The target is replication initiator protein A from Sneathia, possibly a single domain of it: MLLLYEPYYQLPKNLFEMRRKGQLSLTAFDVIILFIDRYRISNFIDKKSGKVYIIYTIENLMKDLNIKNRNVLIKAINELEEKALIEKQRGYNKPTKYYIL

The starting design is a 92-residue minibinder: NEIIEAVENSPVFQKFKRLLRLIFKKQGIPETYFENLVEDLLIILAEEGPEEFMDNFKYNSLKILGLPPSQKVSLAELAKLFDEKYAEVEAQ

Co-folded model of the target and the binder:
Amino acid sequence: MLLLYEPYYQLPKNLFEMRRKGQLSLTAFDVIILFIDRYRISNFIDKKSGKVYIIYTIENLMKDLNIKNRNVLIKAINELEEKALIEKQRGYNKPTKYYIL
Amino acid sequence: NEIIEAVENSPVFQKFKRLLRLIFKKQGIPETYFENLVEDLLIILAEEGPEEFMDNFKYNSLKILGLPPSQKVSLAELAKLFDEKYAEVEAQ
């Protein structure tokens, strides 16, 4: 039973294998690990679709990963989307929503 | 903007925040996650509207109370449940 926050990030074996085989960049790997952790703790629901999503700004990703180049994160997020590991939904004047696939 | 301020100052939302913060603290979840969740709920209110906000407020409220996500609940019931759960968690 987990009533307490776990002291570690979840590391799905398939993601580690993709990273080890060079099929997922190190930055994209870091981003999806943070997305999974956010998904466990701070998520939201779209009642119409029943889908659960997270909100994570580029600014917060830069802070949390100590990355100063926004384009590095944008590229990593695009990689995750291209690999079908996430789906993102952009709205006009709205924060980007991420769905973990 | 007046709607956002009214929600932020409401007793039920204040009780929610207090309970959420305590639970995250007891679970060792960093303060920034508490801040982000509260901010994101208010962003949903501002950008998606009060219906989406209420859906997600109730969804997250039931989650921290450990209750089924489909349980029907009024704001008055939530306020009472928040106080009861706070006392329970604080005693741990």
């Amino acid at each position: 039973m987990l009533l307490l926050y776990e002291p570690y990030y979840q590391l799905p074996k398939n993601l580690f294998e993709m990273r080890r085989k060079g099929q997922l960049s190190l930055t994209a790997f870091d981003v999806i690990i943070l997305f999974i952790d956010r998904y466990r703790i701070s998520n939201f629901i779209d009642k119409k679709s029943g889908k659960v999503y997270i909100i994570y700004t580029i600014e917060n990703l830069m802070k949390d990963l100590n990355i100063k180049n926004r384009n590095v994160l944008i590229k990593a997020i695009n990689e995750l989307e291209e690999k079908a590991l996430i789906e993102k939904q952009r709205g006009y004047n709205k924060p980007t929503k991420y769905y973990i696939l | 903007n007046e709607i956002i301020e009214a929600v932020e100052n409401s007793p039920v939302f204040q009780k929610f925040k207090r309970l959420l913060r305590l639970i995250f603290k007891k679970q060792g979840i960093p303060e920034t996650y508490f801040e982000n969740l509260v901010e994101d709920l208010l962003i949903i209110l501002a950008e998606e509207g009060p219906e989406e906000f209420m859906d997600n407020f109730k969804y997250n409220s039931l989650k921290i109370l450990g209750l089924p996500p489909s349980q029907k609940v009024s704001l008055a019931e939530l306020a009472k449940l928040f106080d009861e759960k706070y006392a329970e968690v604080e005693a741990q």

The target site runs from a helix bearing Asp37, Arg38 and Ile41, through a loop with Ser42 and Asn43, into strands carrying Phe44, Ile45 and Tyr53. Loop residues Lys47, Ile55, Lys94 and Pro95 lie nearby. The binder meets this surface mainly with helices 3 and 4.

All structures and effects here come from computational prediction, not from experiment. Each step mutates the baseline, the best design up to that point, and is compared with it.

Problem: What does D55S, in the binder's helix 4, do to the complex?

Solution: It is predicted to destabilize the complex greatly. Asp55 rests against the target's Lys47, and with serine the binder cannot be placed reliably. Serine may be too short to keep that contact, though there is no dependable structure to confirm it.

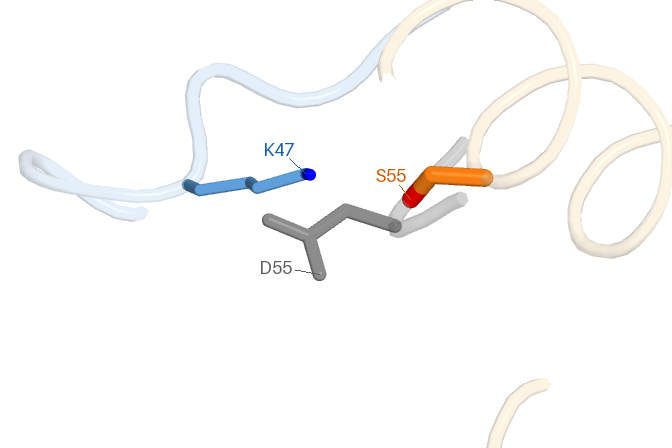
D55S beside the target's Lys47, with the old side chain in gray, the new one in orange and target residues in blue. Each close-up shows one of several predicted models, with close polar atoms joined by dashes; the text goes by what most predictions agree on, which may be fewer bonds.

Problem: How does L41E, in helix 3, fare?

Solution: This variant is expected to be a far weaker binder. Leu41 lies against the target's Phe44, while the glutamate version finds no trustworthy binding position. A likely cause is the cost of burying a charge against an aromatic ring.

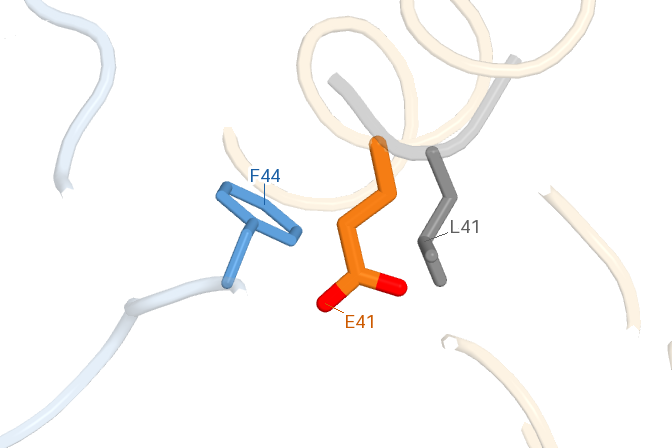
L41E near the target's Phe44, with the variant laid onto the earlier design's pose.

Problem: What happens with D55Y, in helix 4?

Solution: The mutation is predicted to stabilize the complex, and it enters the baseline. Tyr55 keeps the contact with the target's Lys47 and also reaches its Ile45, plausibly because the ring offers more nonpolar surface. The binder's Glu52 gains a hydrogen bond to the Lys47 backbone. In exchange, binder Tyr59 leaves target Phe44, and binder Asn60 loses its bond to the target's Asn43 backbone.

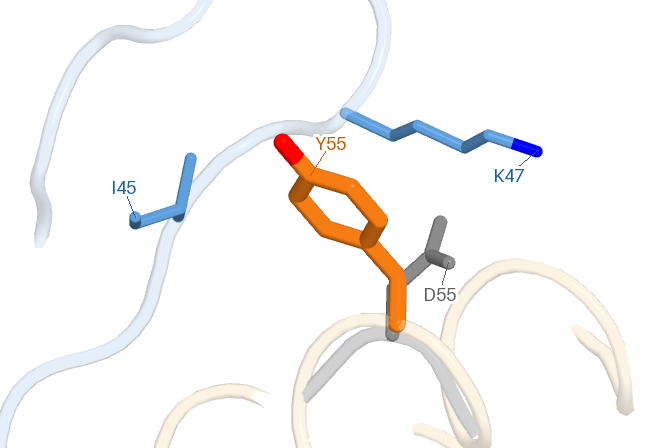
D55Y with the target's Ile45 and Lys47.

Problem: What is the effect of I44W, in helix 3?

Solution: It is predicted to destabilize the complex severely. Ile44 sits against the target's Phe44 and Ile55. Tryptophan touches both and adds the target's Tyr53, but the binder shifts. New contacts form with target Asn60 and Asp64, while binder Ile29, Asn36 and Leu37 leave target Ile41, Arg38 and Ser42, respectively. The large ring probably fits only by displacing the rest of the interface.

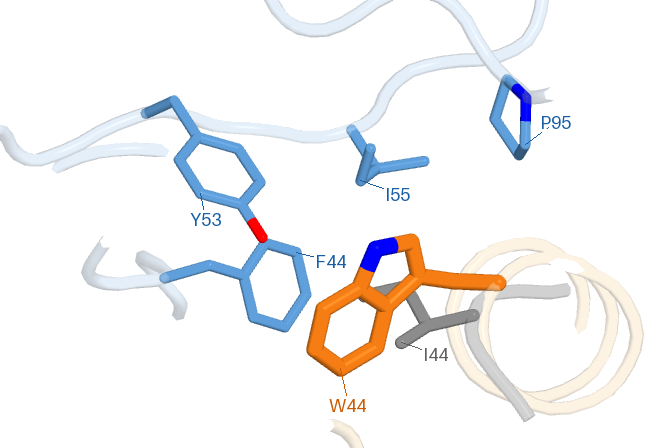
I44W with the target's Phe44, Tyr53, Ile55 and Pro95, the old binder laid onto the new pose.

Problem: How does the charge reversal E52R, in helix 4, turn out?

Solution: The variant is expected to be a much weaker binder. Glu52 lies close to the like-charged Asp46 of the target, so a swap might look attractive. But it also touches the target's Lys47 and hydrogen-bonds to its backbone. Arginine leaves the binder's placement uncertain, perhaps because nearby lysines repel it and it cannot accept that hydrogen bond.

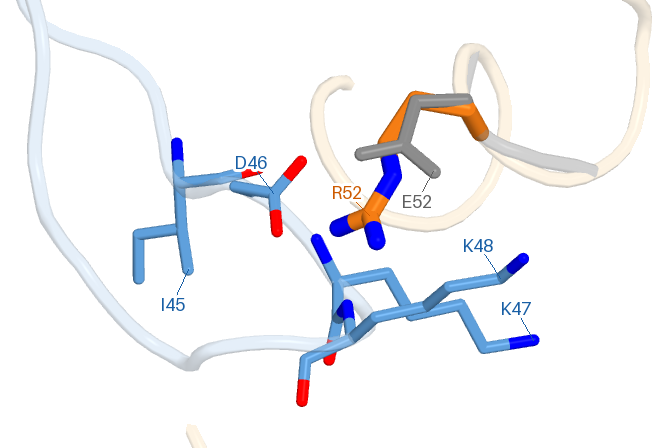
E52R near the target's Ile45, Asp46, Lys47 and Lys48, with the variant laid onto the earlier design's pose.

Problem: What does Q92M do at the binder's C-terminus?

Solution: Predicted stability is essentially unchanged, and the baseline keeps Gln92. Neither glutamine nor methionine makes lasting contact with the target from this loop position.

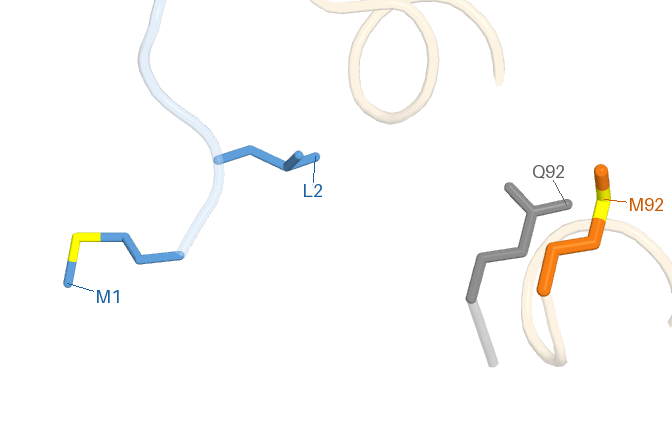
Q92M with the target's Met1 and Leu2.

Problem: What follows from E48S, in helix 3?

Solution: The result is expected to be a stronger binder and becomes the baseline. Glu48 forms salt bridges with the target's Lys94 and Lys97, whereas serine only grazes its Pro95 and Lys97. Elsewhere, binder Tyr33 settles against target Asp37, binder Asp40 hydrogen-bonds to target Ser42, and binder Ile43 moves from target Pro95 to Ile55. The smaller side chain may let the helix seat better, outweighing the lost salt bridges.

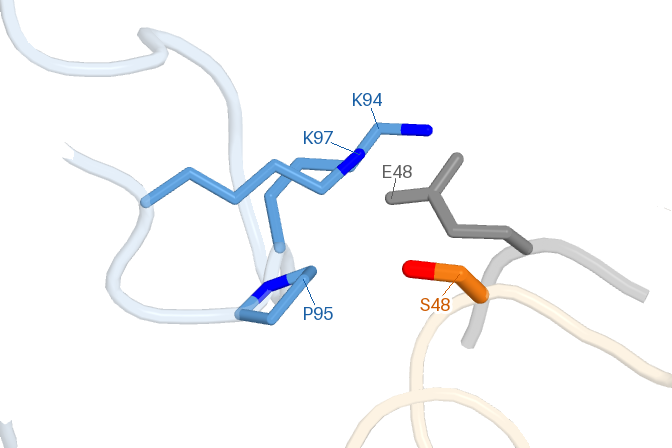
E48S with the target's Lys94, Pro95 and Lys97.

Problem: How does the complex respond to D40H, in helix 3?

Solution: Histidine is predicted to destabilize it. Asp40 forms a salt bridge with the target's Arg38, hydrogen-bonds to its Ser42, and touches its Phe44 and Ile55. Histidine keeps the nonpolar contacts but trades those polar partners for a hydrogen bond to target Tyr53. The binder shifts, and its Ile43 and Ile44 come off target Ile55. Aspartate's charge and small size appear to help hold the helix in place.

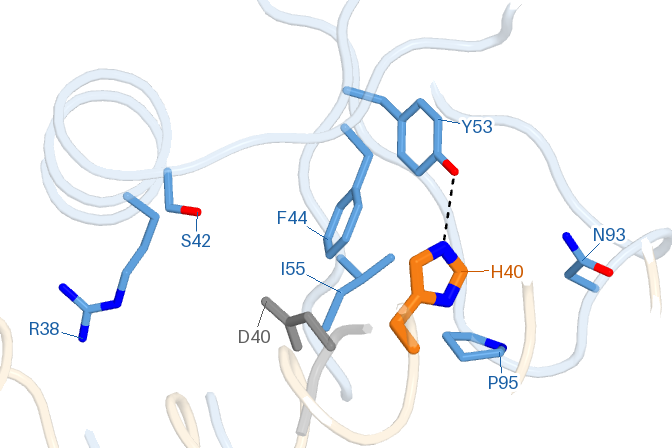
D40H with the target's Arg38, Ser42, Phe44, Tyr53, Ile55 and Pro95.

Problem: What comes of E52K, in helix 4?

Solution: A large destabilization is predicted. In this baseline, Glu52 still bonds to the target's Lys47 backbone, and it also hydrogen-bonds to target Tyr53 and pairs with target Lys97. Lysine, like arginine, yields no reliable arrangement of the complex. Together they suggest that a positive charge is a poor match here, despite the target's Asp46.

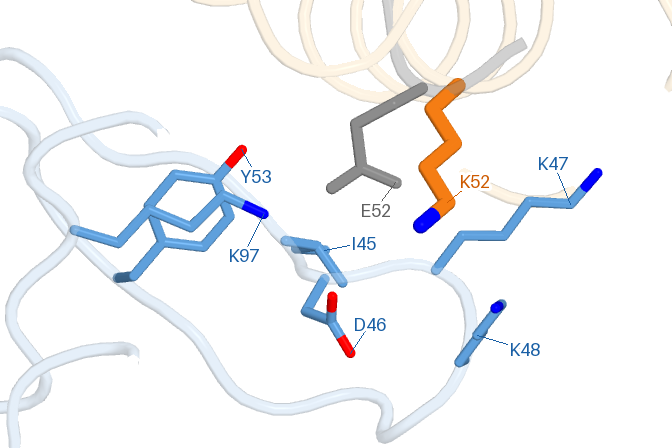
E52K near the target's Asp46, Lys47, Tyr53 and Lys97, with the variant laid onto the earlier design's pose.

Problem: What does L37Q change in helix 3?

Solution: It gives what is expected to be a weaker binder. Glutamine touches the target's Ser42 just as leucine does, but the binder's Asp40 loses its hydrogen bond to that serine. A polar newcomer may disturb the neighboring bond where leucine shelters it.

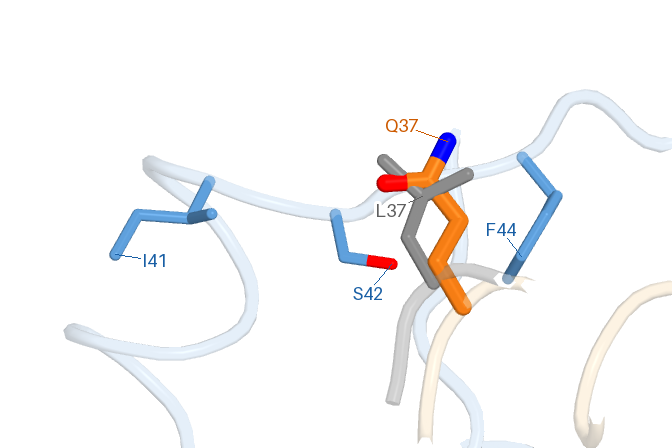
L37Q with the target's Ile41, Ser42 and Phe44.

Problem: How does N56Q, in helix 4, affect the design?

Solution: It is predicted to stabilize the complex and is carried forward. Both amides lie against the target's Phe44 and hydrogen-bond to its Ile45 backbone, so the explanation may lie elsewhere. Binder Leu37, Ile43 and Glu47 now reach target Phe44, Pro95 and Lys94, respectively, and binder Glu52 no longer sits close to target Asp46. Binder Ile29 and Ile44 give up target Ile41 and Tyr53. The longer side chain perhaps allows these adjustments while keeping its own bond.

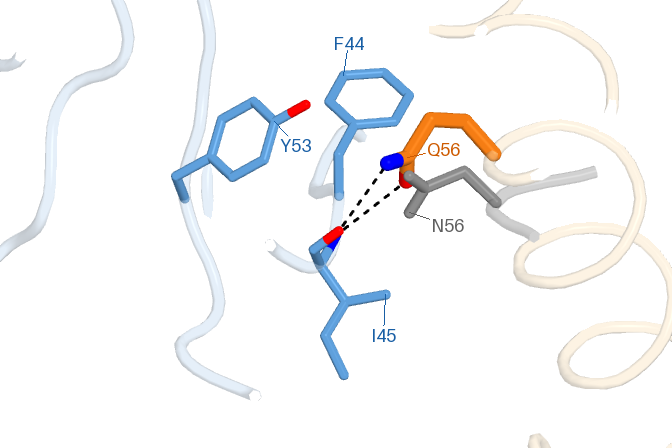
N56Q with the target's Phe44, Ile45 and Tyr53.

Problem: What does D40H do now that the baseline has Gln56?

Solution: It is predicted to destabilize the complex, this time sharply. Histidine again exchanges the target's Arg38 and Ser42 for its Tyr53, and again the binder moves. Binder Tyr33 loses its hold on target Asp37 and Ile41, and new contacts from binder Gln27 and Ile29 to that same target helix apparently do not compensate.

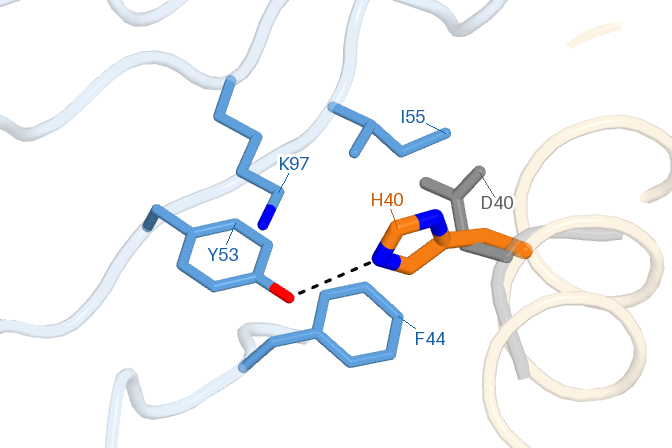
D40H with the target's Phe44, Tyr53, Ile55 and Lys97, the old binder laid onto the new pose.

Problem: What is the outcome of Y59R, in helix 4?

Solution: The variant is expected to be a weaker binder. In this baseline, Tyr59 covers the target's Phe44 and Ile45, but arginine reaches only Ile45. Binder Asn60 loses its bond to the target's Asn43 backbone, which it had regained, and binder Asp40 and Ile43 leave target Ile55. A flexible, charged chain seems a poor substitute for the flat ring.

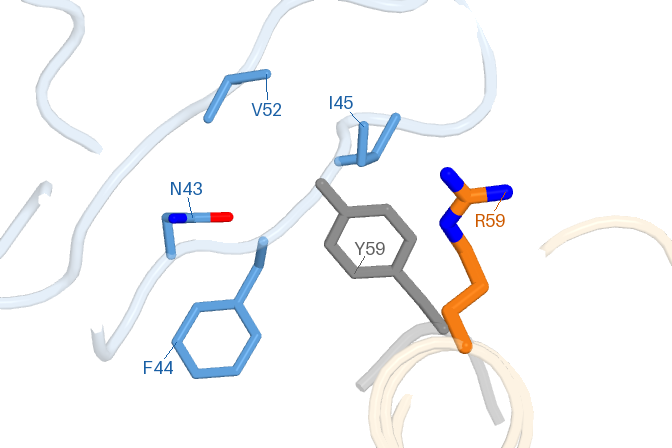
Y59R with the target's Asn43, Phe44, Ile45 and Val52.

Problem: What happens when Y55D restores the original residue in helix 4?

Solution: Predicted stability stays about level, and Tyr55 remains in the baseline. By now tyrosine touches only the target's Lys47. Aspartate keeps that contact and adds a salt bridge, while binder Asp40 and Ile43 lose target Ile55. Tyrosine's earlier advantage thus seems to depend on the surrounding design.

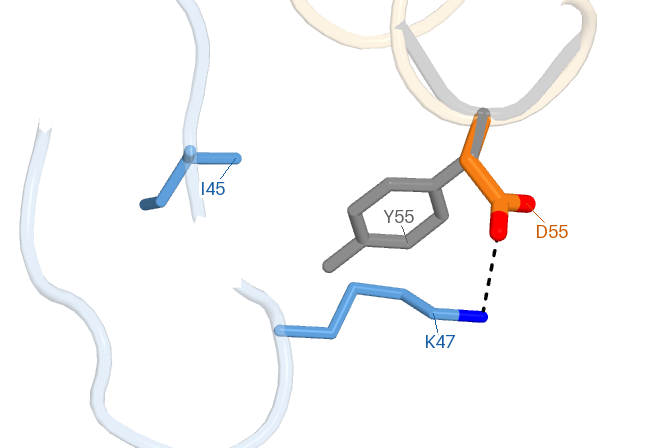
Y55D with the target's Ile45 and Lys47.

Problem: How does S48W, in helix 3, compare with the baseline?

Solution: It is expected to be a far weaker binder. Ser48 now hydrogen-bonds to the backbone of the target's Lys94. Tryptophan gives up that bond to lie against target Ile55, Pro95 and Lys97, and the binder's Glu47 loses target Lys94. Since serine also outperforms glutamate, this spot appears to suit a small side chain.

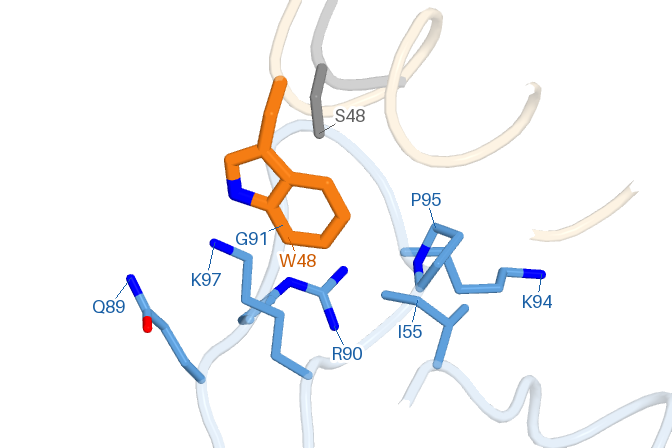
S48W with the target's Ile55, Lys94, Pro95 and Lys97.

Problem: What does Y59L do in helix 4?

Solution: Leucine is predicted to destabilize the complex. Like arginine, it keeps the target's Ile45 but misses its Phe44, and binder Asn60 again loses the target's Asn43 backbone. Being nonpolar seems insufficient here, and tyrosine's shape and reach probably matter.

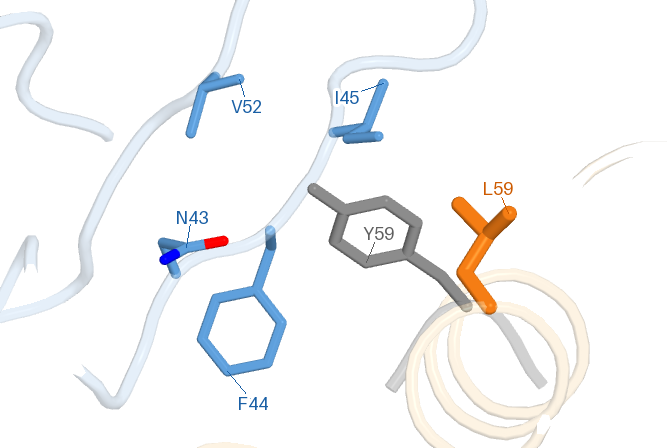
Y59L with the target's Asn43, Phe44, Ile45 and Val52.

The best design carries E48S/D55Y/N56Q. It is expected to be a much stronger binder than the starting design, and its interface is predicted with confidence.

Its sequence is: NEIIEAVENSPVFQKFKRLLRLIFKKQGIPETYFENLVEDLLIILAESGPEEFMYQFKYNSLKILGLPPSQKVSLAELAKLFDEKYAEVEAQ

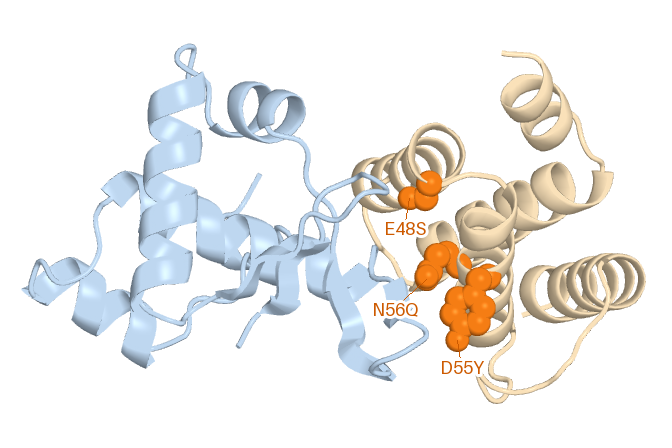
The whole final complex, with the target in pale blue, the binder in pale orange and the side chains that differ from the start as orange spheres.

The predictions favor a binder that surrounds the target's Phe44 with nonpolar side chains: Leu37, Leu41 and Ile44 from helix 3, and the ring of Tyr59 from helix 4. Binder Ile43 extends this patch to target Ile55 and Pro95, while binder Phe24 and Tyr33 cover target Ile41, though these three positions go untested.

Around that core, the predictions favor well-placed polar groups. The binder's Asp40 engages target Arg38 and Ser42, its small Ser48 bonds to the target's Lys94 backbone, and its Gln56 bonds to the target's Ile45 backbone. Binder position 52 does better with glutamate than with a positive residue, and position 55 can meet the target's Lys47 with either tyrosine or aspartate.

The changes to avoid in the binder, by these predictions, are tryptophan at 44 or 48, glutamine at 37, glutamate at 41, histidine at 40, lysine or arginine at 52, serine at 55, and arginine or leucine at 59. A side chain that touches more of this target can still be disfavored, so check what it costs the rest of the interface.